The target was the ribonuclease VapC from Cyanophyceae.

Target sequence: MKILYDTSVLIAALLVEHTSHNLAFPKLELARRGEVKGYISTHSLAEIYAVITRLPQPLRVLPAEAEVAIADLLEYLEPVPLLTQEYQKAIALMTTQKLGGGGIFDAVIAQAALKVEADCILTLNPKDFTRLGDEIAVRVQMPE

Starting minibinder, 64 residues: ESLYLRGLKLSLRQQQRWDRKLQEKYNKSTDEKERAKLAKELAESAEYIKNIKKKIAAQEAAEQ

Predicted structure:
């Protein structure tokens, strides 16, 4: 089973105080134990850093701690970069659905899932992905 | 070291940094209502730190 972990699930799994930690963490542990093949978009590497270093106190993570946390994820999650043509496909998903704005980054993550033929896109924000079309929507799951 | 233990240790560091900031605010404050609010936050912080340290110790023992 191939799972692409969205930024939202990864942040929840990393932070024990996150309201969704108890749901997200067991799903990430499956990848760490090798029970599933886990993937992460290279965009999510930057997004995790940006989010967790600017959280309100007491949840804020120091820059060096964020770097270590991201390096730890890469020990068992395979990073998925996108080429120019794959960004163009992500843009087409948005324009076909008449969507604009920051949702483009979710489309980039969805294209990473298609690139590796992931069976599942695991996210805490399913609507941000299902609105990208049926090919994406059939793969979207929340941690339960 | 497990993901659980790493997460607990990160949580401890986060709370200890916040606890130090609360202590600094309390020491500088001269307003009685603000000091009472900060004293309550400090008590809650101390309890949280105590509980996280206990979880860390239990998890370290379980991973031996």

All structures and outcomes here were computed rather than measured, with each effect judged by comparing the predicted interfaces of two designs.

Trial 1 made the mutation Q14Y in the starting binder, the first parent, and there was reason to expect much weaker binding. In the parent, Q14 on the first helix hydrogen-bonded to the backbone of target L59 and rested against that loop residue. With tyrosine there, the binder could not be placed reliably on the target, so there were no new contacts to inspect. A rigid ring may have been unable to fit where the slender glutamine amide reached the backbone. The mutation was dropped.

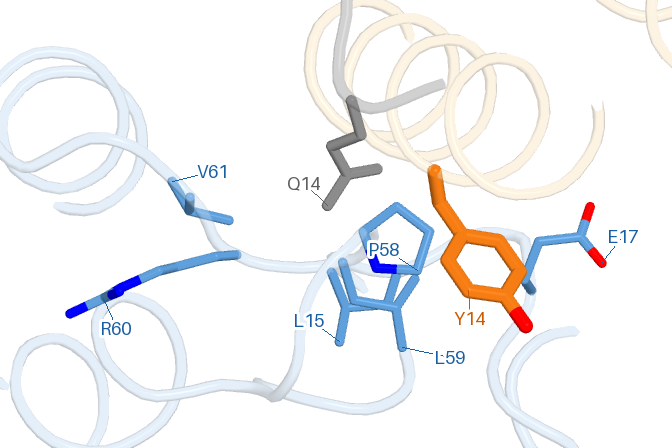
Q14Y beside target L15, E17 and P58 to V61, with the old side chain in gray, the new one in orange and target residues in blue. Dashes in these pictures mark polar contacts in a single prediction; the text counts only contacts that most of the models share.

Trial 2 introduced G7L, and as a variant of the parent it was predicted to be a far stronger binder. Glycine, on the first helix, had only grazed target L14 and V16, whereas leucine packed against target L14 and F25. Elsewhere, binder L8 met target V16 and binder Q15 met target P58, while binder L10 lost touch with target V61. The likely explanation was that leucine covered a hydrophobic surface that glycine had left open, and it may also have steadied the helix. The G7L design became the parent.

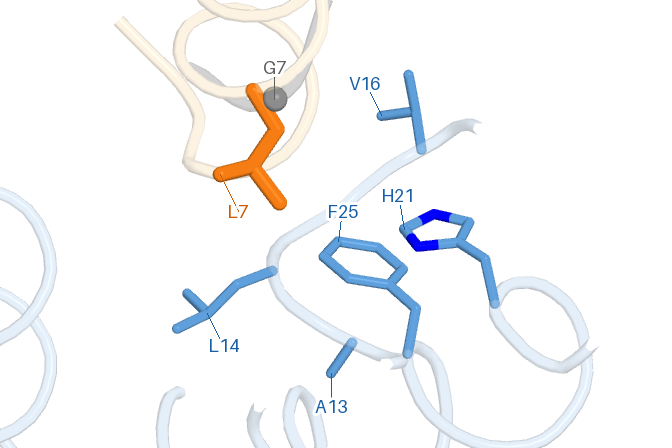
G7L with target A13, L14, V16, H21 and F25.

In trial 3, introducing K21I and S45T together was predicted to raise binding. K21, on the first helix, had hardly reached target Q57, and isoleucine settled against it. Position 45, on the second helix, made no lasting target contact as either serine or threonine. Binder S11 also gained a hydrogen bond to target E17. The new packing made K21I the more plausible contributor, although this trial did not separate the mutations. Both were carried forward in the new parent.

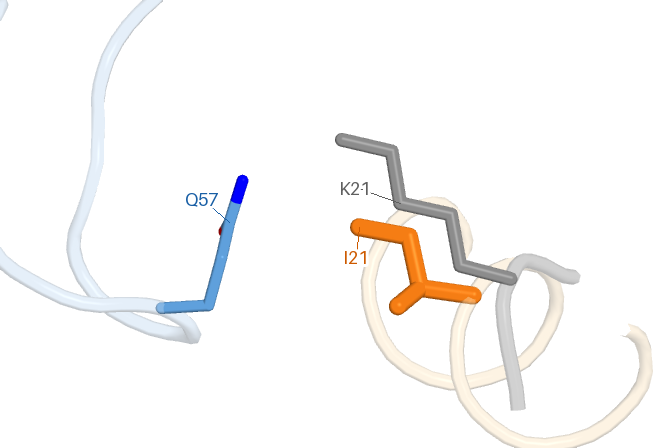
K21I with target Q57.

The Y4K variant of trial 4 was expected to keep about the affinity of the parent. Tyrosine, near the start of the first helix, had lain against target F25, and lysine did the same. The hydrocarbon stem of lysine can cover part of a ring while leaving its charge in solvent, which may be why an aromatic partner was dispensable here. The parent retained Y4.

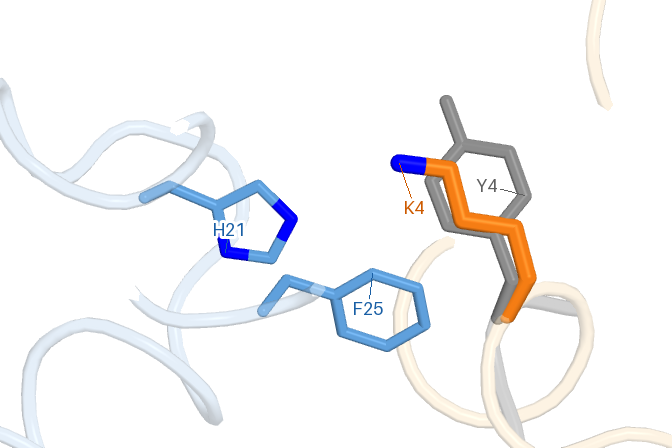
Y4K with target H21 and F25.

Trial 5 paired R17Y with W18S, and the prediction pointed to much weaker binding. R17, on the first helix, had hydrogen-bonded to the backbone of target R60, packed against target L62 and formed a salt bridge with target E65. Tyrosine touched target Q57 and L62 but supplied none of that polar bonding. Next door, binder W18 had covered target Q57 and P58, and serine reached only Q57. Binder Q14 also shifted its packing from target L59 to V61, and binder I21 came away from target Q57. Losing the arginine's bonds, the tryptophan's broad surface or both could have explained the decline. Neither mutation was kept.

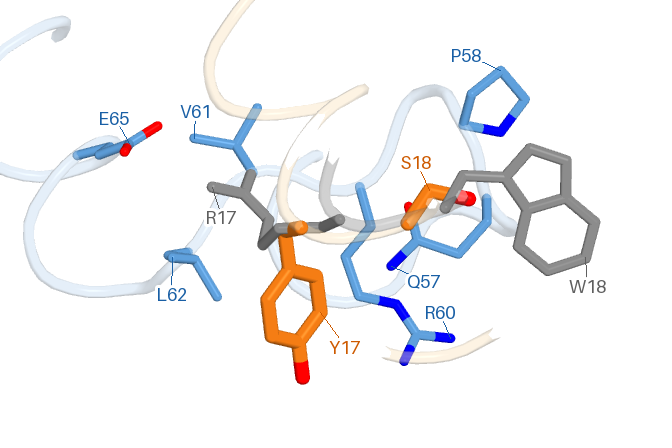
R17Y and W18S with target Q57, P58, R60, V61, L62 and E65.

In trial 6, Q14N was modelled as a weaker binder than the parent. Asparagine has the same amide as glutamine on a side chain one carbon shorter. It gave up the backbone hydrogen bond and packing at target L59, and merely brushed target P58 to V61 and E65. Binder I21 again lost target Q57. Taken with Q14Y, this suggested that the site needed a slim hydrogen-bonding group at just the reach of glutamine. Q14 stayed.

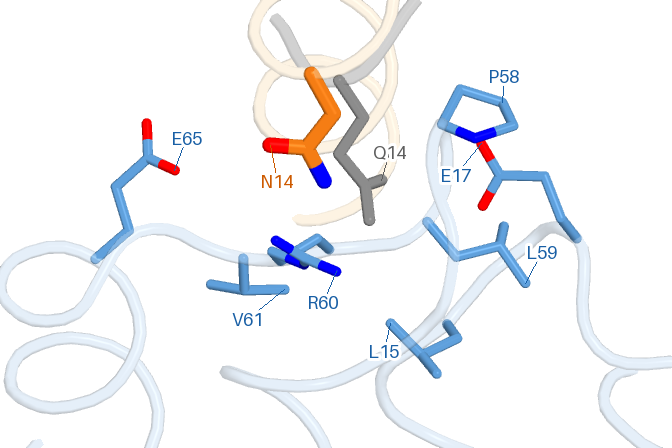
Q14N with target L15, E17, P58 to V61 and E65.

Introducing Y4L in trial 7 was predicted to leave binding essentially intact. Leucine took over the tyrosine's contact with target F25, while binder Q14 stopped packing against target L59 at no evident cost. Aromatic, aliphatic and long charged side chains had now served about equally at binder position 4, so some hydrocarbon next to the target's ring appeared to be enough. The parent was unchanged.

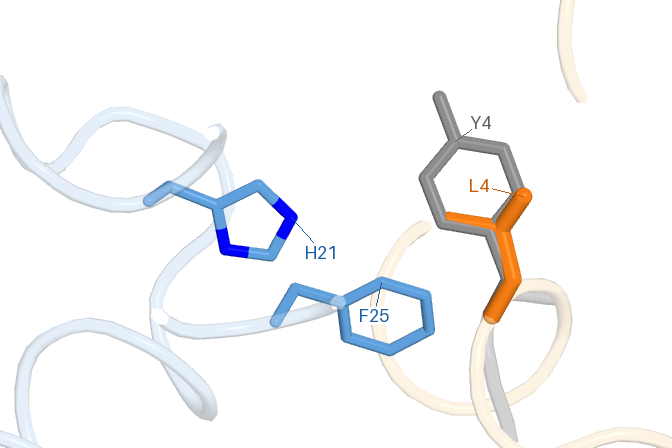
Y4L with target H21 and F25.

The I21H variant of trial 8 was predicted to lose affinity. Isoleucine had leaned on target Q57, but histidine found no stable partner on the target. Lysine had also engaged poorly from this position, so a compact nonpolar side chain seemed to sit against the target glutamine better than either polar alternative. This supported the view that K21I had mattered in trial 3, and I21 was retained.

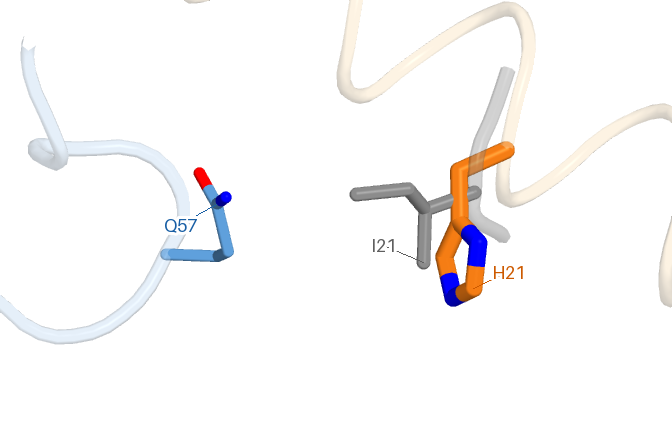
I21H with target Q57.

Trial 9 tested R17K, and there was reason to expect binding to be far weaker. The parent's arginine had engaged the backbone of target R60 along with target L62 and E65, whereas the lysine variant yielded no dependable bound arrangement. Positive charge alone was evidently insufficient. The longer reach and flat guanidinium group of arginine probably let it serve a backbone carbonyl and a carboxylate at once, which lysine, like tyrosine, would struggle to do. The parent kept R17.

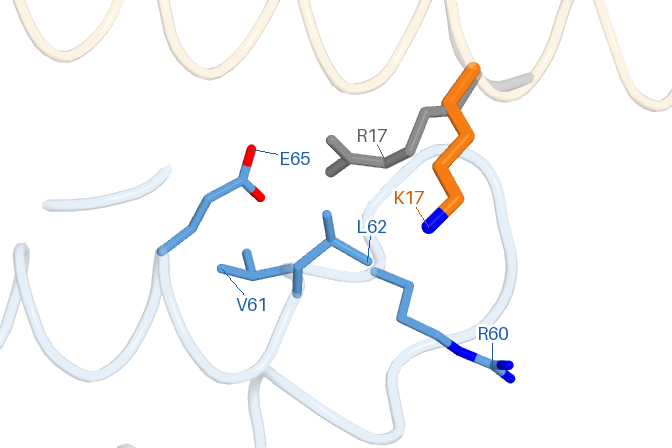
R17K, with the variant laid onto the parent's pose, beside target R60, V61, L62 and E65.

As a variant of the parent, W18Y in trial 10 was computed to be about as effective a binder. Tyrosine lay against target Q57 and P58 just as tryptophan had. Aromatic faces pack well on proline rings, and the smaller ring system apparently sufficed, whereas serine in trial 5 had not reached the proline. With no clear gain, W18 remained.

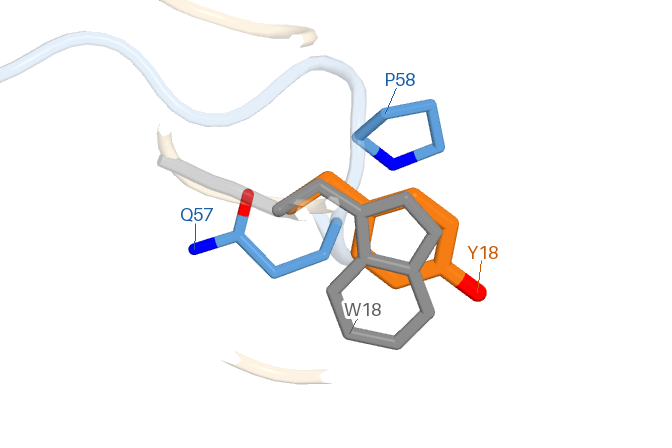
W18Y with target Q57 and P58.

In trial 11, introducing Y4L with L10A was predicted to lower binding. L4 again maintained the contact with target F25. L10, on the first helix, had packed against the target around E65, and alanine made no persistent contact. Binder Q14 also lost its hydrogen bond and packing with target L59, and binder I21 parted from target Q57. Because Y4L alone had been roughly neutral in the same parent, L10A was the probable cause, perhaps because the leucine's bulk helped seat the helix along the target loop. Both mutations were discarded.

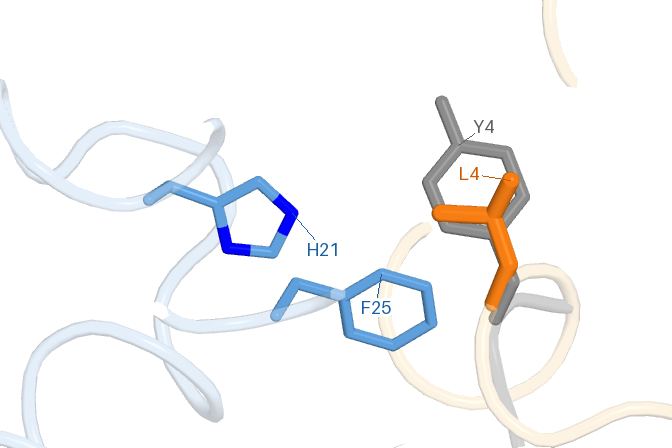
Y4L with target H21 and F25.

The variant combining L3I and L7Y in trial 12 was expected to hold roughly the parent's affinity. L3, near the start of the first helix, had touched target F25 and R32, and isoleucine added target Y76 to these. Tyrosine at binder position 7 preserved the packing against target L14 and F25 and extended it to A13. The patch therefore seemed to have room for an aromatic ring, though the wider contact brought no clear benefit, and opposing effects of the mutations could not be excluded. L3 and L7 stayed in the parent.

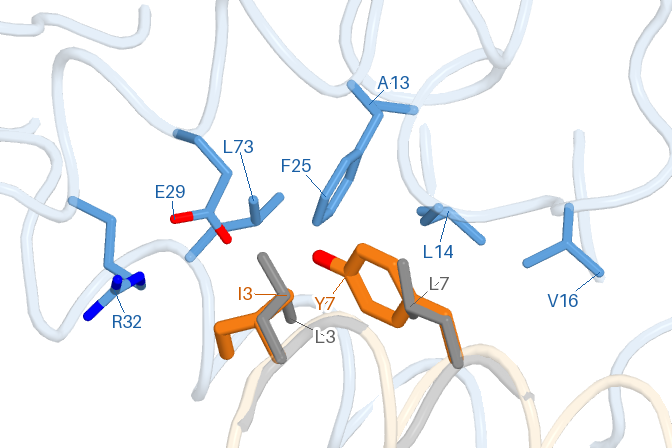
L3I and L7Y with target A13, L14, V16, F25, E29, R32 and L73.

Trial 13 made S11K, which gave grounds to expect much weaker binding. The serine, on the first helix, had hydrogen-bonded to target E17. Lysine pressed against target V16 and E17 without forming the salt bridge that the opposite charges might have suggested. A long, charged side chain may have been crowded in a space suited to a small one, although the contacts alone did not explain so large a drop. The mutation was set aside.

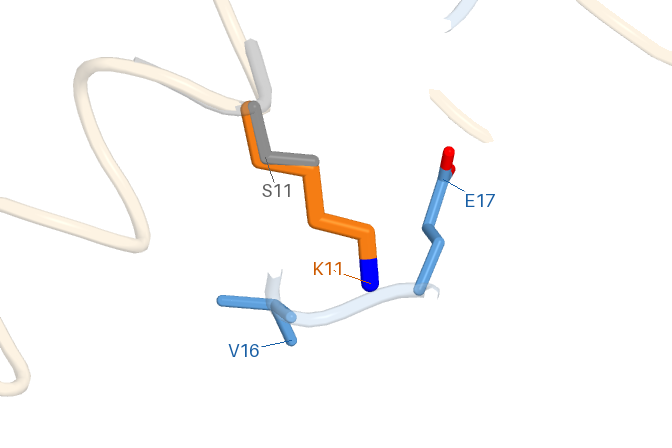
S11K with target V16 and E17.

In trial 14, I52R was predicted to bind about as effectively as the parent. The isoleucine, on the second helix, had only skimmed target E17, and arginine formed a salt bridge with it. An ion pair often repays little more than the cost of desolvating its charges and ordering a flexible side chain, which may have been the case here. I52 was kept.

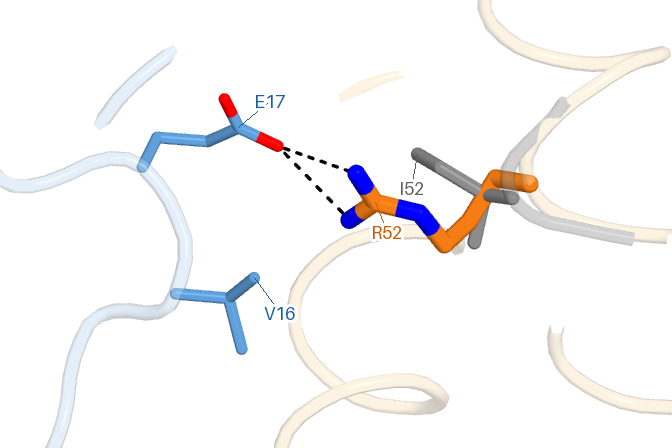
I52R with target V16 and E17.

Introducing Q15H in trial 15 raised the predicted binding. Glutamine, on the first helix, had rested on target P58. Histidine held that contact while also packing against target E17 and hydrogen-bonding to it, and binder S11 and Y48 gave up their own hydrogen bonds to that glutamate. The imidazole ring offers a flat face together with polar nitrogens, which plausibly suited a position between a proline on one target loop and a carboxylate on another. The Q15H design became the parent.

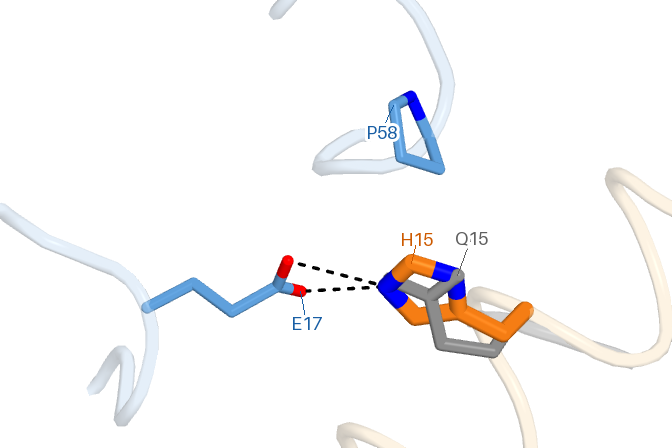
Q15H with target E17 and P58.

The variant carrying R6V and L7K in trial 16 was predicted to lose a great deal of affinity. R6, on the first helix, had formed a salt bridge with target D72, and valine had no consistent contact. Lysine at binder position 7 still touched target L14 but no longer F25. Binder L3 picked up target E29, which did not compensate. Removing the ion pair and placing a charge on a hydrophobic patch were both credible causes, and the trial could not apportion the loss between them. Neither mutation was adopted.

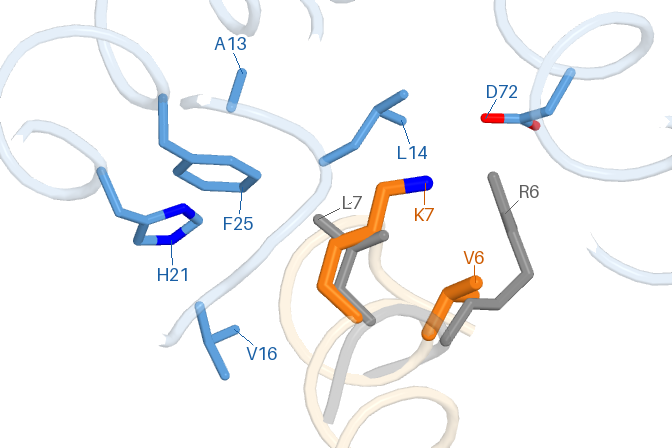
R6V and L7K with target A13, L14, V16, H21, F25 and D72.

The best design overall was the one from trial 15, carrying G7L, Q15H, K21I and S45T. It was predicted to bind far better than the starting design, and its interface was modelled with confidence.

Final sequence: ESLYLRLLKLSLRQHQRWDRILQEKYNKSTDEKERAKLAKELAETAEYIKNIKKKIAAQEAAEQ

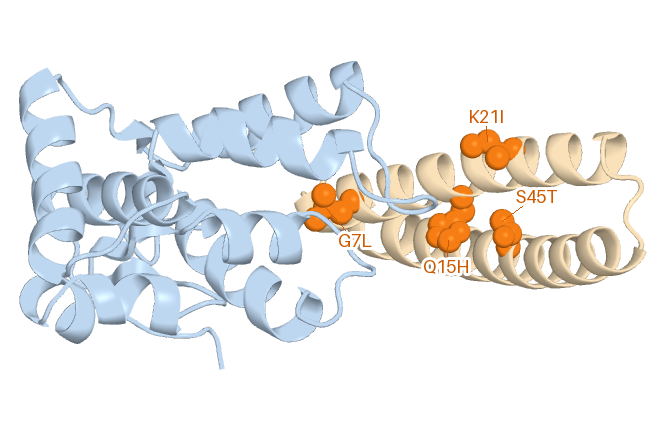
The whole final complex, with the target in pale blue, the binder in pale orange and the side chains that differ from the start as orange spheres.

The predictions favored a binder whose first helix carried nearly the whole interface, joining the hydrophobic patch at target L14 and F25 to the target loop from Q57 to L62. Over the patch, they favored a substantial, largely nonpolar side chain at binder position 7, with leucine far ahead of glycine and tyrosine tolerated alongside L3I. Along the loop, they favored binder Q14 for the backbone of target L59 and binder R17 for the backbone of target R60 and the charge of target E65. Around these, the preferred binder residues were leucine at 10, a small serine at 11, histidine at 15 between target E17 and P58, an aromatic ring at 18 over target P58, and isoleucine at 21 against target Q57. The salt bridges from binder R6 to target D72 and from binder R13 to target E65 persisted in the final design, though neither was tested alone.

Binder position 4 was permissive, and an added salt bridge from binder position 52 offered no clear advantage. The predictions argued against replacing binder Q14 or R17, even with close chemical relatives, and against lysine at 11 or histidine at 21. On the less direct evidence of paired mutations, they also disfavored trimming binder position 10 to alanine and combining a charge at 7 with the loss of R6.